# Nanobody substitutions against an Akanthomyces cell wall galactomannoprotein

Target (possibly one domain of the protein): MKALSIAVFALAASVFGMPSSERAVRDDTLHSVNDLSDHLASGLSDVRTNTGAINATISDFKSGHISKDEASTQVAQQFELVNVKLSVILETILGSVGLDVDGANLDKLLGGTTELFSEVLYTVKGVITTLGLSKTLSAAVNAIVCVLGDLTKALGEILGKVLPNLLPTLVNTLKNLVQKLRTGLLSGLLSPVLRDLASILDGLAH

Starting nanobody: QVQLQESGGGLVQPGGSLRLSCAASGTDDRLLYLGWYRQAPGKERELVASIYVSGRAKYAESVEGRFTISRDNVKNTLYLQMNSLKPEDTAMYYCRDEFRGSWGQGTQVTVSS

Backbone model:
């Protein structure tokens, strides 16, 4: 948290209240759709450190190396870090103005967004399936889904303005991902968790 | 259309305090990134403080430690608590939806003995 927060926060904070020379080197905003794609890919890589740790904790639990309570505590701590990393992704997007669409690789943008959401949501599903939804895990999971909802709104607003033809495809892709997670075995556990995200996607589709 | 309306401005003596409010209407969704700006007579409008939906805030150096930005996501309301006010803080204060670019109409703050 400290190192990641300090680096990103320092870049973001340098725009406000800092000398003009430091503003000239600020790189905490996105300038193009390709920058957005790269930002999402970098964010996915950062998040995979934590989802990897969660998967290792689940494996330790299944092997009997740690108790359910120990696993739940470790997973909740990792979800807090995922929430921080997703919040950094979101804040960089929210600070961005006027994305250049020239030369945009739309497949990379769609794929990167889908992969980020899939990584996080399938990790949440794996945790709930294996450990259930304790009070500690419930709070952490709800925070993750909340920030994914905020990210969905931010992406929807940006893409609606600069790439309106891509927006329906992105929304439908994410809706299909969410519906796949809400149906099937254990859907009763996932459906309330994903309700707000599903509602946001329905709003963007119209 | 999101509409923003500021309130809480007024005349106050140096060293005093004011609390500005900005009510958002026209949406049920919480706004993702909000800011307070000010414009003194003869000067450019400048950012005073901003706050993300997460509650993480940033401040201009001139107000850090004296001003506190906050938000109530349930009421969709943005606040600016201004303490230890100085004559240099005299300005029209504006609330802004930083992400969508919408502005409020402003509320006047005057710090004078």
């Amino acid at each position: 948290m400290k190192a990641l927060s300090i680096a990103v926060f320092a870049l973001a904070a340098s725009v406000f209240g800092m000398p003009s020379s430091e503003r000239a080197v600020r790189d905490d905003t996105l300038h193009s759709v390709n920058d957005l794609s790269d930002h999402l890919a970098s964010g996915l890589s950062d998040v995979r450190t934590n989802t990897g740790a969660i998967n290792a904790t689940i494996s330790d639990f299944k092997s009997g190396h740690i108790s359910k309570d120990e696993a739940s505590t470790q997973v909740a701590q990792q979800f807090e870090l995922v929430n921080v990393k997703l919040s950094v992704i979101l804040e960089t997007i929210l600070g961005s103005v006027g994305l250049d669409v020239d030369g945009a690789n739309l497949d990379k943008l769609l794929g990167g967004t889908t992969e980020l959401f899939s990584e996080v949501l399938y990790t949440v599903k794996g945790v709930i399936t294996t450990l259930g939804l304790s009070k500690t895990l419930s709070a952490a999971v709800n925070a993750i889904v909340c920030v994914l909802g905020d990210l969905t709104k931010a992406l929807g607003e940006i893409l609606g303005k600069v790439l309106p033809n891509l927006l329906p495809t992105l929304v439908n892709t994410l809706k299909n991902l969410v519906q796949k997670l809400r149906t099937g075995l254990l859907s009763g556990l996932l459906s309330p968790v994903l309700r707000d995200l599903a509602s946001i996607l329905d709003g963007l589709a119209h | 259309q999101v509409q923003l309306q500021e309130s809480g401005g007024g005349l106050v003596q140096p060293g005093g305090s004011l609390r500005l409010s900005c009510a958002a209407s026209g949406t049920d969704d919480r706004l993702l990134y909000l800011g307070w700006y000010r414009q003194a007579p003869g000067k450019e409008r400048e950012l005073v403080a901003s706050i993300y939906v997460s509650g993480r805030a940033k401040y201009a150096e001139s107000v850090e430690g004296r001003f506190t930005i906050s938000r109530d996501n349930v009421k969709n309301t943005l606040y600016l608590q201004m303490n230890s006010l100085k004559p240099e803080d005299t300005a029209m204060y504006y609330c802004r939806d930083e992400f969508r670019g919408s502005w409020g109409q402003g509320t006047q703050v005057t710090v004078s003995s």

The site combines a hydrophobic helical patch around target L94 with charged neighbours, including E91, D150, K153 and E157, and a loop carrying R26. Numbering runs sequentially along each chain, without an antibody scheme. All structures and binding outcomes here are computed, not measured. Each design is built on and compared with the baseline, the best design so far.

## Design 1: Y33->H, S50->K, R100->K

Binder Y33 (CDR1) rests on target L94, S50 (CDR2) has no stable contact, and R100 (CDR3) pairs with target E157. Would this variant hurt the binder's modelled grip?

Prediction: Yes, it would weaken binding. No reliable pose emerges. Histidine may cover L94 less well, or K50 may repel target R26, but their effects cannot be separated.

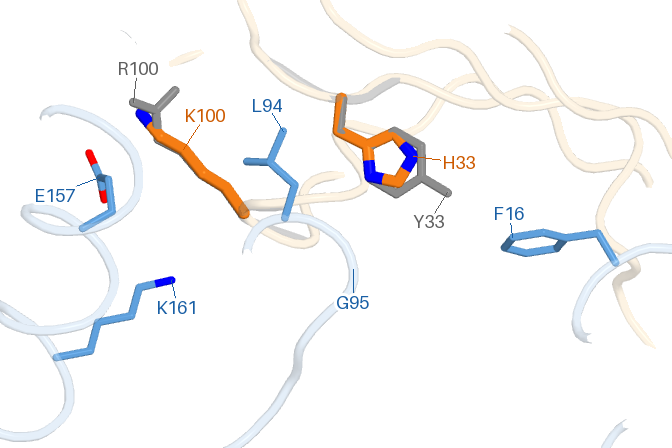
Y33->H and R100->K overlaid on the earlier pose near target L94 and E157, with old side chains gray, new ones orange and target residues blue. Dashes in these pictures mark polar contacts in a single prediction; the discussion ignores those that don't recur across predictions.

## Design 2: D29->Y, L32->R, Y33->G

In CDR1, D29 forms a salt bridge with target K153, L32 lies against L94, D150 and A154, and Y33 touches L94. Do these substitutions hurt predicted binding?

Prediction: Yes, severely. The model finds no convincing pose. Losing a charge pair while stripping hydrophobic cover from L94 is a plausible cause.

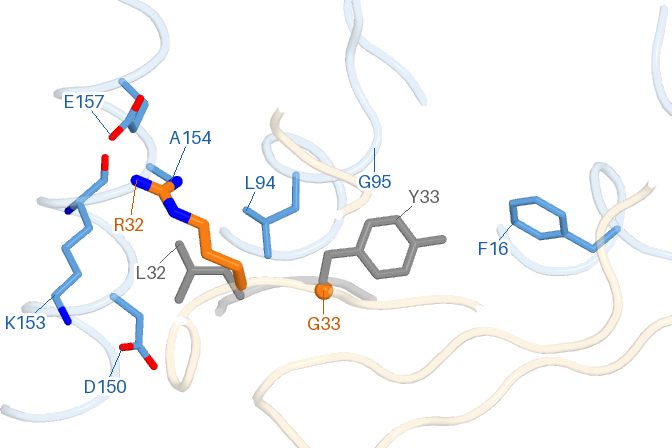
L32->R and Y33->G overlaid on the earlier pose near target L94, D150 and A154.

## Design 3: D28->T, S50->L, F99->I

Binder D28 (CDR1) and S50 make no lasting contact, while F99 (CDR3) lies against target L94, A154, E157 and I158. State whether this set is predicted to be favourable or unfavourable.

Prediction: Favourable, and it becomes the baseline. In a different pose, L50 meets target V25 and R26, while I99 touches L94 and E157 and forms a backbone hydrogen bond with K161. T28 stays unengaged. Leucine's reach to the target loop may help, though no substitution is tested alone.

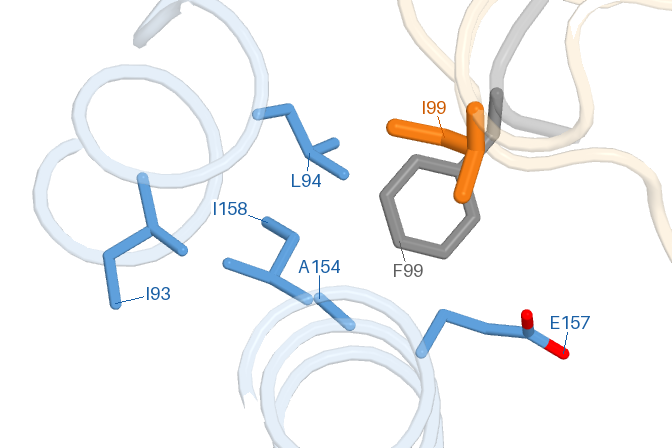
F99->I beside target L94, A154, E157 and I158.

## Design 4: L50->S, Y52->F, K58->R

In CDR2, L50 touches target V25 and R26, Y52 lies on E91 and L94, and K58 touches V25 and pairs with D27. Would this variant hurt the modelled grip?

Prediction: Yes, it would weaken binding greatly. No dependable pose remains. Two substitutions look conservative, but shortening L50, removing a hydroxyl and enlarging a charged tip may together spoil the fit.

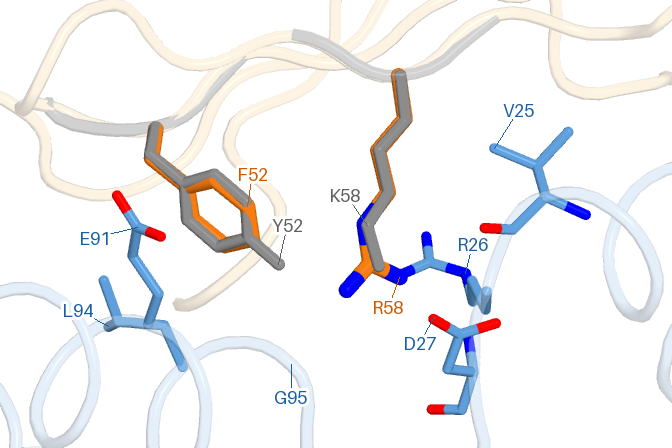
K58->R and Y52->F overlaid on the earlier pose near target V25, D27, E91 and L94.

## Design 5: I99->N

Binder I99 touches target L94 and E157, and has a backbone hydrogen bond with K161. Does asparagine here hurt predicted binding?

Prediction: No, it helps, and N99 is carried forward. It keeps those contacts. Elsewhere, binder Y52 gains a hydrogen bond and R56 a salt bridge to target D27, while L50 loses V25. A small polar residue may suit this charged edge, though its own contacts do not explain the gain.

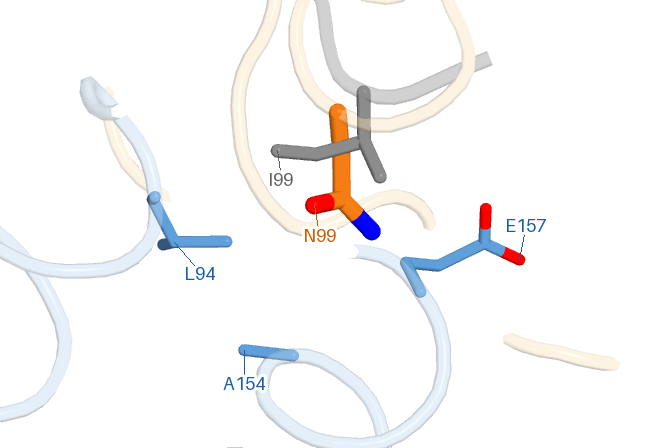
I99->N beside target L94, A154 and E157.

## Design 6: Y33->S, R96->E, E98->V

Binder Y33 covers target L94 and G95. In CDR3, R96 sits near the like-charged target R26, with which E98 forms a salt bridge. State whether this set is predicted to be favourable or unfavourable.

Prediction: Strongly unfavourable, with no trustworthy pose. Any relief of repulsion at position 96 is probably outweighed by losing the aromatic ring and E98's charge.

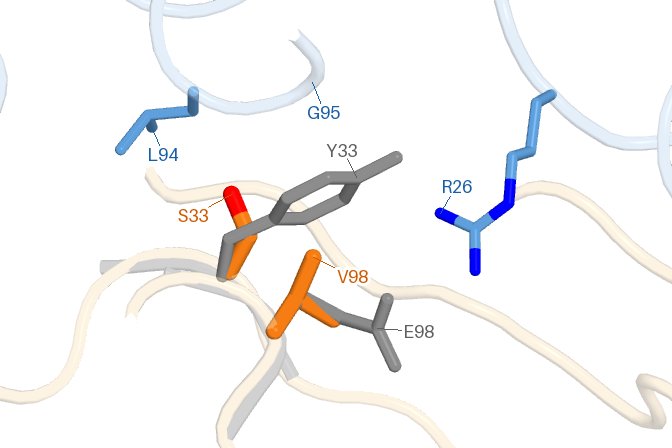
Y33->S and E98->V overlaid on the earlier pose near target R26, L94 and G95.

## Design 7: D29->R, L32->F

Binder D29 pairs with target K153, and L32 nestles against L94, D150 and A154. Would this variant hurt the modelled grip?

Prediction: Yes, it would weaken binding sharply. The model cannot place the binder with confidence. Arginine would face a like charge, and phenylalanine may be too bulky for leucine's space.

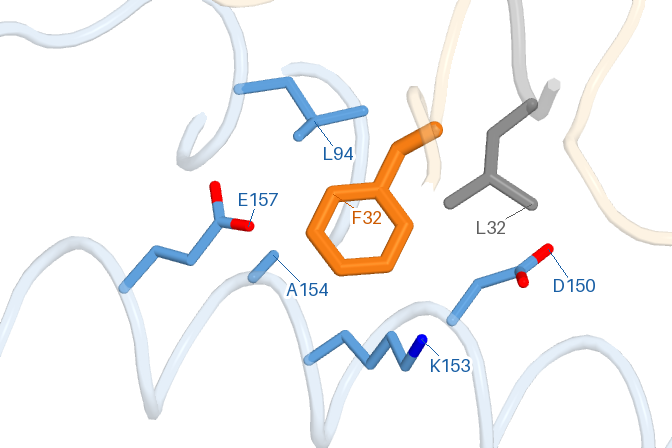
L32->F beside target L94, D150, K153 and A154.

## Design 8: L50->S, K58->R, N99->L

Binder L50 rests on target R26. K58 hydrogen-bonds to the V25 backbone and pairs with D27, while N99 contacts L94, E157 and K161. Do these substitutions hurt predicted binding?

Prediction: Yes, they hurt it. The pose shifts, and L99 adds contact with target A154 and I158, but S50 disengages and R58 only rests on V25. In the binder framework, Y37 loses its hydrogen bond to R26, and L47 leaves E22 and V25. Extra helix packing apparently cannot repay a looser hold on the loop.

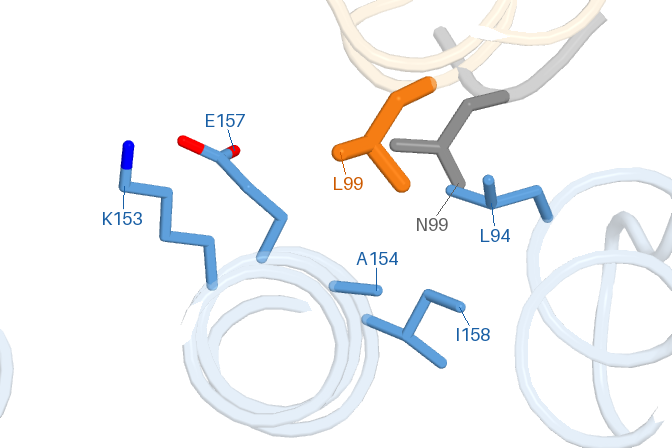
N99->L beside target L94, A154, E157 and I158.

## Design 9: L31->P, S54->T

Binder L31 (CDR1) has no persistent contact, and S54 (CDR2) hydrogen-bonds to target E91. State whether this pair is predicted to be favourable or unfavourable.

Prediction: Favourable, and both join the baseline. T54 keeps the hydrogen bond and adds packing against target S87 and E91. Binder R56 also settles against E91, while N99 leaves L94 and E157. Threonine's methyl group may fill space, and P31, still unengaged, may stiffen CDR1; either could be responsible.

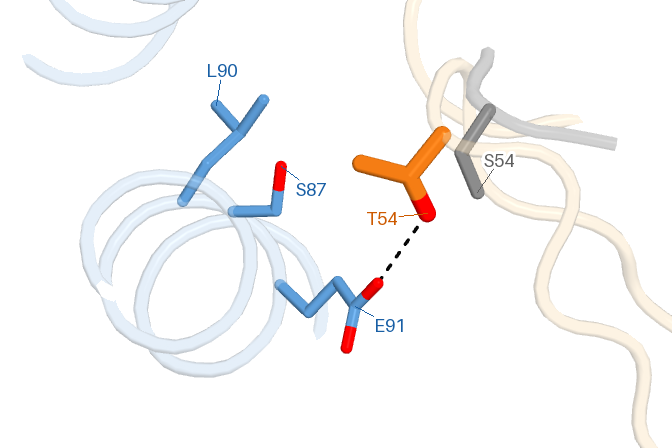
S54->T beside target S87, L90 and E91.

## Design 10: R30->I, L50->V

Binder R30 (CDR1) forms a salt bridge with target D150, and L50 leans on R26. Would this variant hurt the modelled grip?

Prediction: Yes, it would weaken binding considerably. No credible pose is found. Isoleucine cannot pair with an aspartate, and valine may fall short of R26.

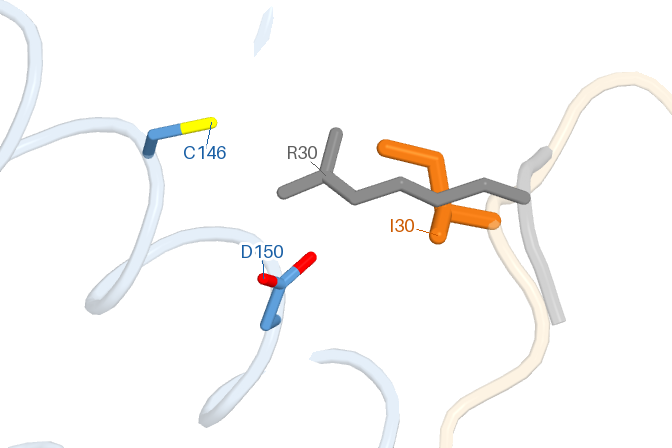
R30->I overlaid on the earlier pose near target C146 and D150.

## Design 11: D29->M, R30->W, E98->W

Binder D29, R30 and E98 pair with target K153, D150 and R26, respectively. Do these substitutions hurt predicted binding?

Prediction: Yes, badly, and the pose becomes uncertain. Large neutral side chains probably cannot replace charge pairing on this polar rim.

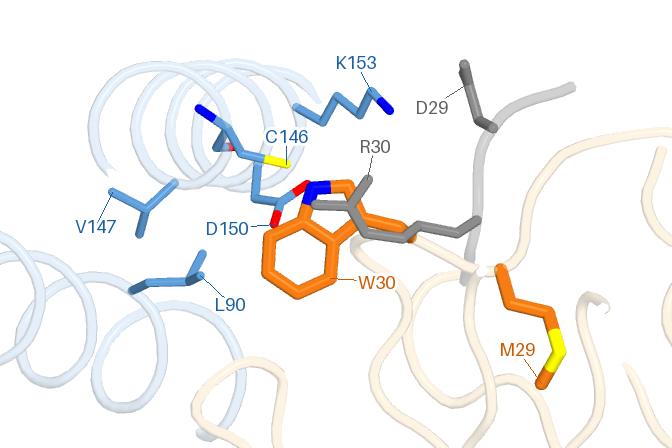
R30->W and D29->M overlaid on the earlier pose near target D150 and K153.

## Design 12: Y33->L, L50->A, R96->S

Binder Y33 lies on target L94, L50 touches R26, and R96 sits near R26's positive charge. State whether this set is predicted to be favourable or unfavourable.

Prediction: Strongly unfavourable. In a shifted pose, L33 meets target V25 instead of L94, A50 only grazes V25, and S96 makes no stable contact. Binder Y37 loses R26, and L47 loses E22 and R26. The smaller side chains seem unable to keep the binder seated.

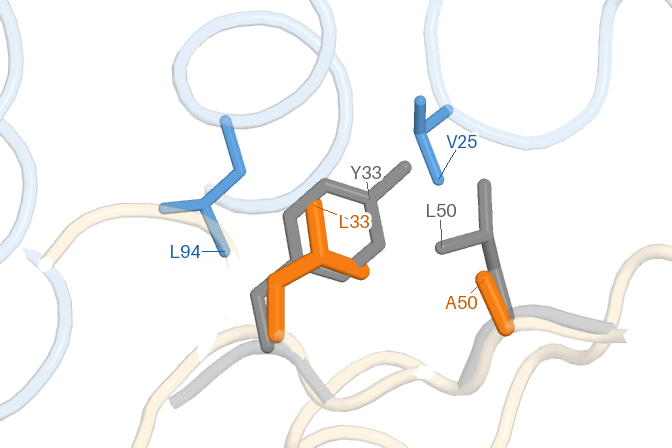
Y33->L and L50->A near target V25 and L94, with the old binder overlaid on the new pose.

## Design 13: R30->N, L32->M, L50->K

Binder R30 pairs with target D150, L32 fits against L94, D150, K153 and A154, and L50 contacts R26. Would this variant hurt the modelled grip?

Prediction: Yes, it would weaken binding markedly, leaving no reliable pose. Asparagine gives up a charge pair and lysine may repel R26, so methionine's own effect is unclear.

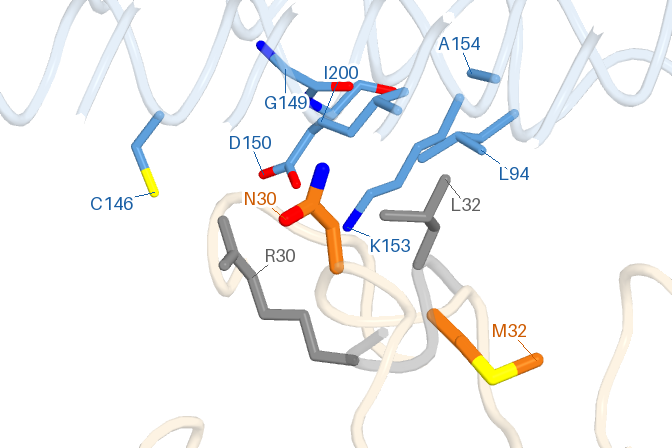
L32->M and R30->N overlaid on the earlier pose near target L94, D150 and K153.

## Design 14: Y52->N, R56->I

In CDR2, Y52 hydrogen-bonds to target D27 and covers E91 and L94, while R56 pairs with D27 and E91. Do these substitutions hurt predicted binding?

Prediction: Yes, heavily. The model settles on no clear pose. Both original residues span the target's loop and helix, a reach the shorter replacements probably lack.

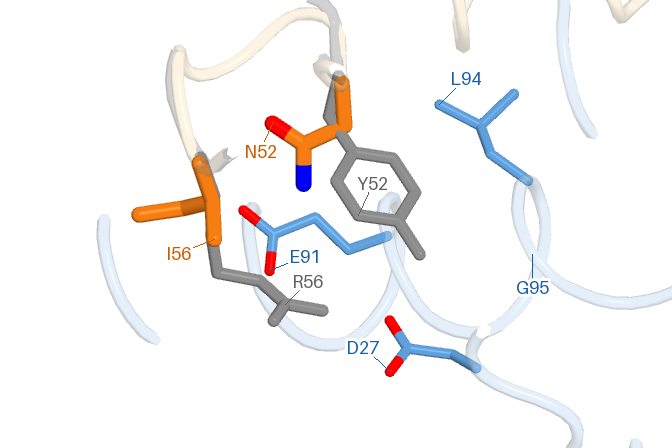
R56->I and Y52->N overlaid on the earlier pose near target D27, E91 and L94.

## Design 15: D29->H, Y33->F, V53->R

Binder D29 pairs with target K153, Y33 rests on L94, and V53 (CDR2) brushes L90, L94 and D150. State whether this set is predicted to be favourable or unfavourable.

Prediction: Strongly unfavourable, with no dependable pose. Histidine removes the negative charge facing K153, and arginine may crowd the hydrophobic patch. Whether phenylalanine alone is tolerated remains open.

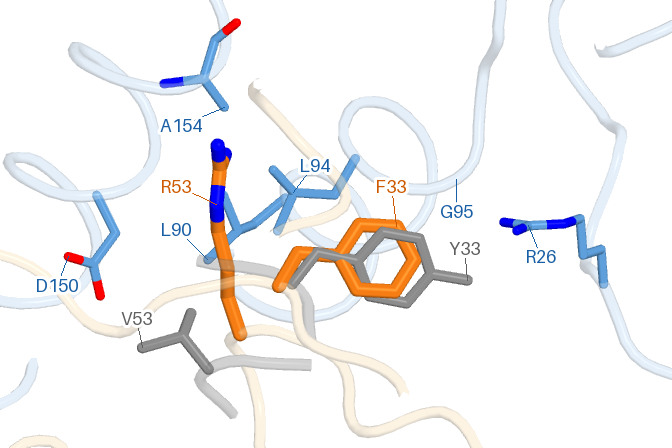
V53->R and Y33->F overlaid on the earlier pose near target L90, L94 and D150.

## The best design overall

Design 9 carries D28->T, L31->P, S50->L, S54->T and F99->N. Its interface is modelled with confidence, and its predicted binding is far better than the start's.

Final sequence: QVQLQESGGGLVQPGGSLRLSCAASGTTDRPLYLGWYRQAPGKERELVALIYVTGRAKYAESVEGRFTISRDNVKNTLYLQMNSLKPEDTAMYYCRDENRGSWGQGTQVTVSS

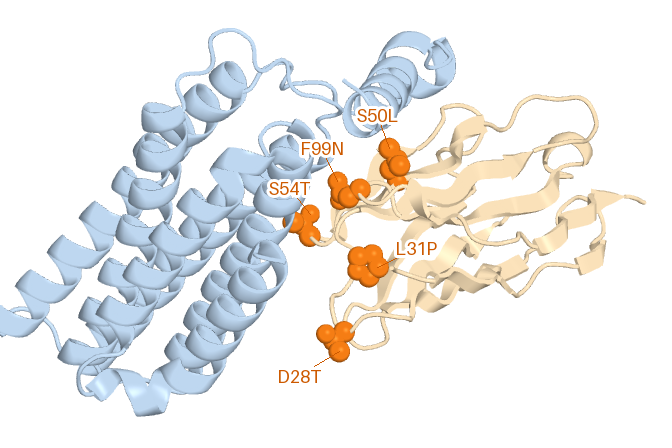
The final complex, with the target pale blue, the binder pale orange and side chains that differ from the start as orange spheres.

## What this target wants

The predictions favour hydrophobic cover of target L94 by binder L32, Y33 and Y52, surrounded by complementary charges. These pair binder D29 with target K153, R30 with D150, R56 with D27 and E91, K58 with D27, and E98 with R26.

They also favour holding the target's E22 to D27 stretch, with leucines at binder positions 47 and 50 and hydrogen bonds from Y37, Y52 and K58. Threonine at 54 offers E91 both a hydroxyl and packing. At 99, asparagine is preferred to isoleucine, and the remaining contact is a backbone hydrogen bond with target K161.

The models argue against removing those charge pairs, shrinking the tyrosines, or making position 50 small or positive. Designs replacing R96 also fare worse despite its nearness to target R26. Each of these setbacks involves several substitutions, so the evidence is firmer for the overall pattern than for any single position.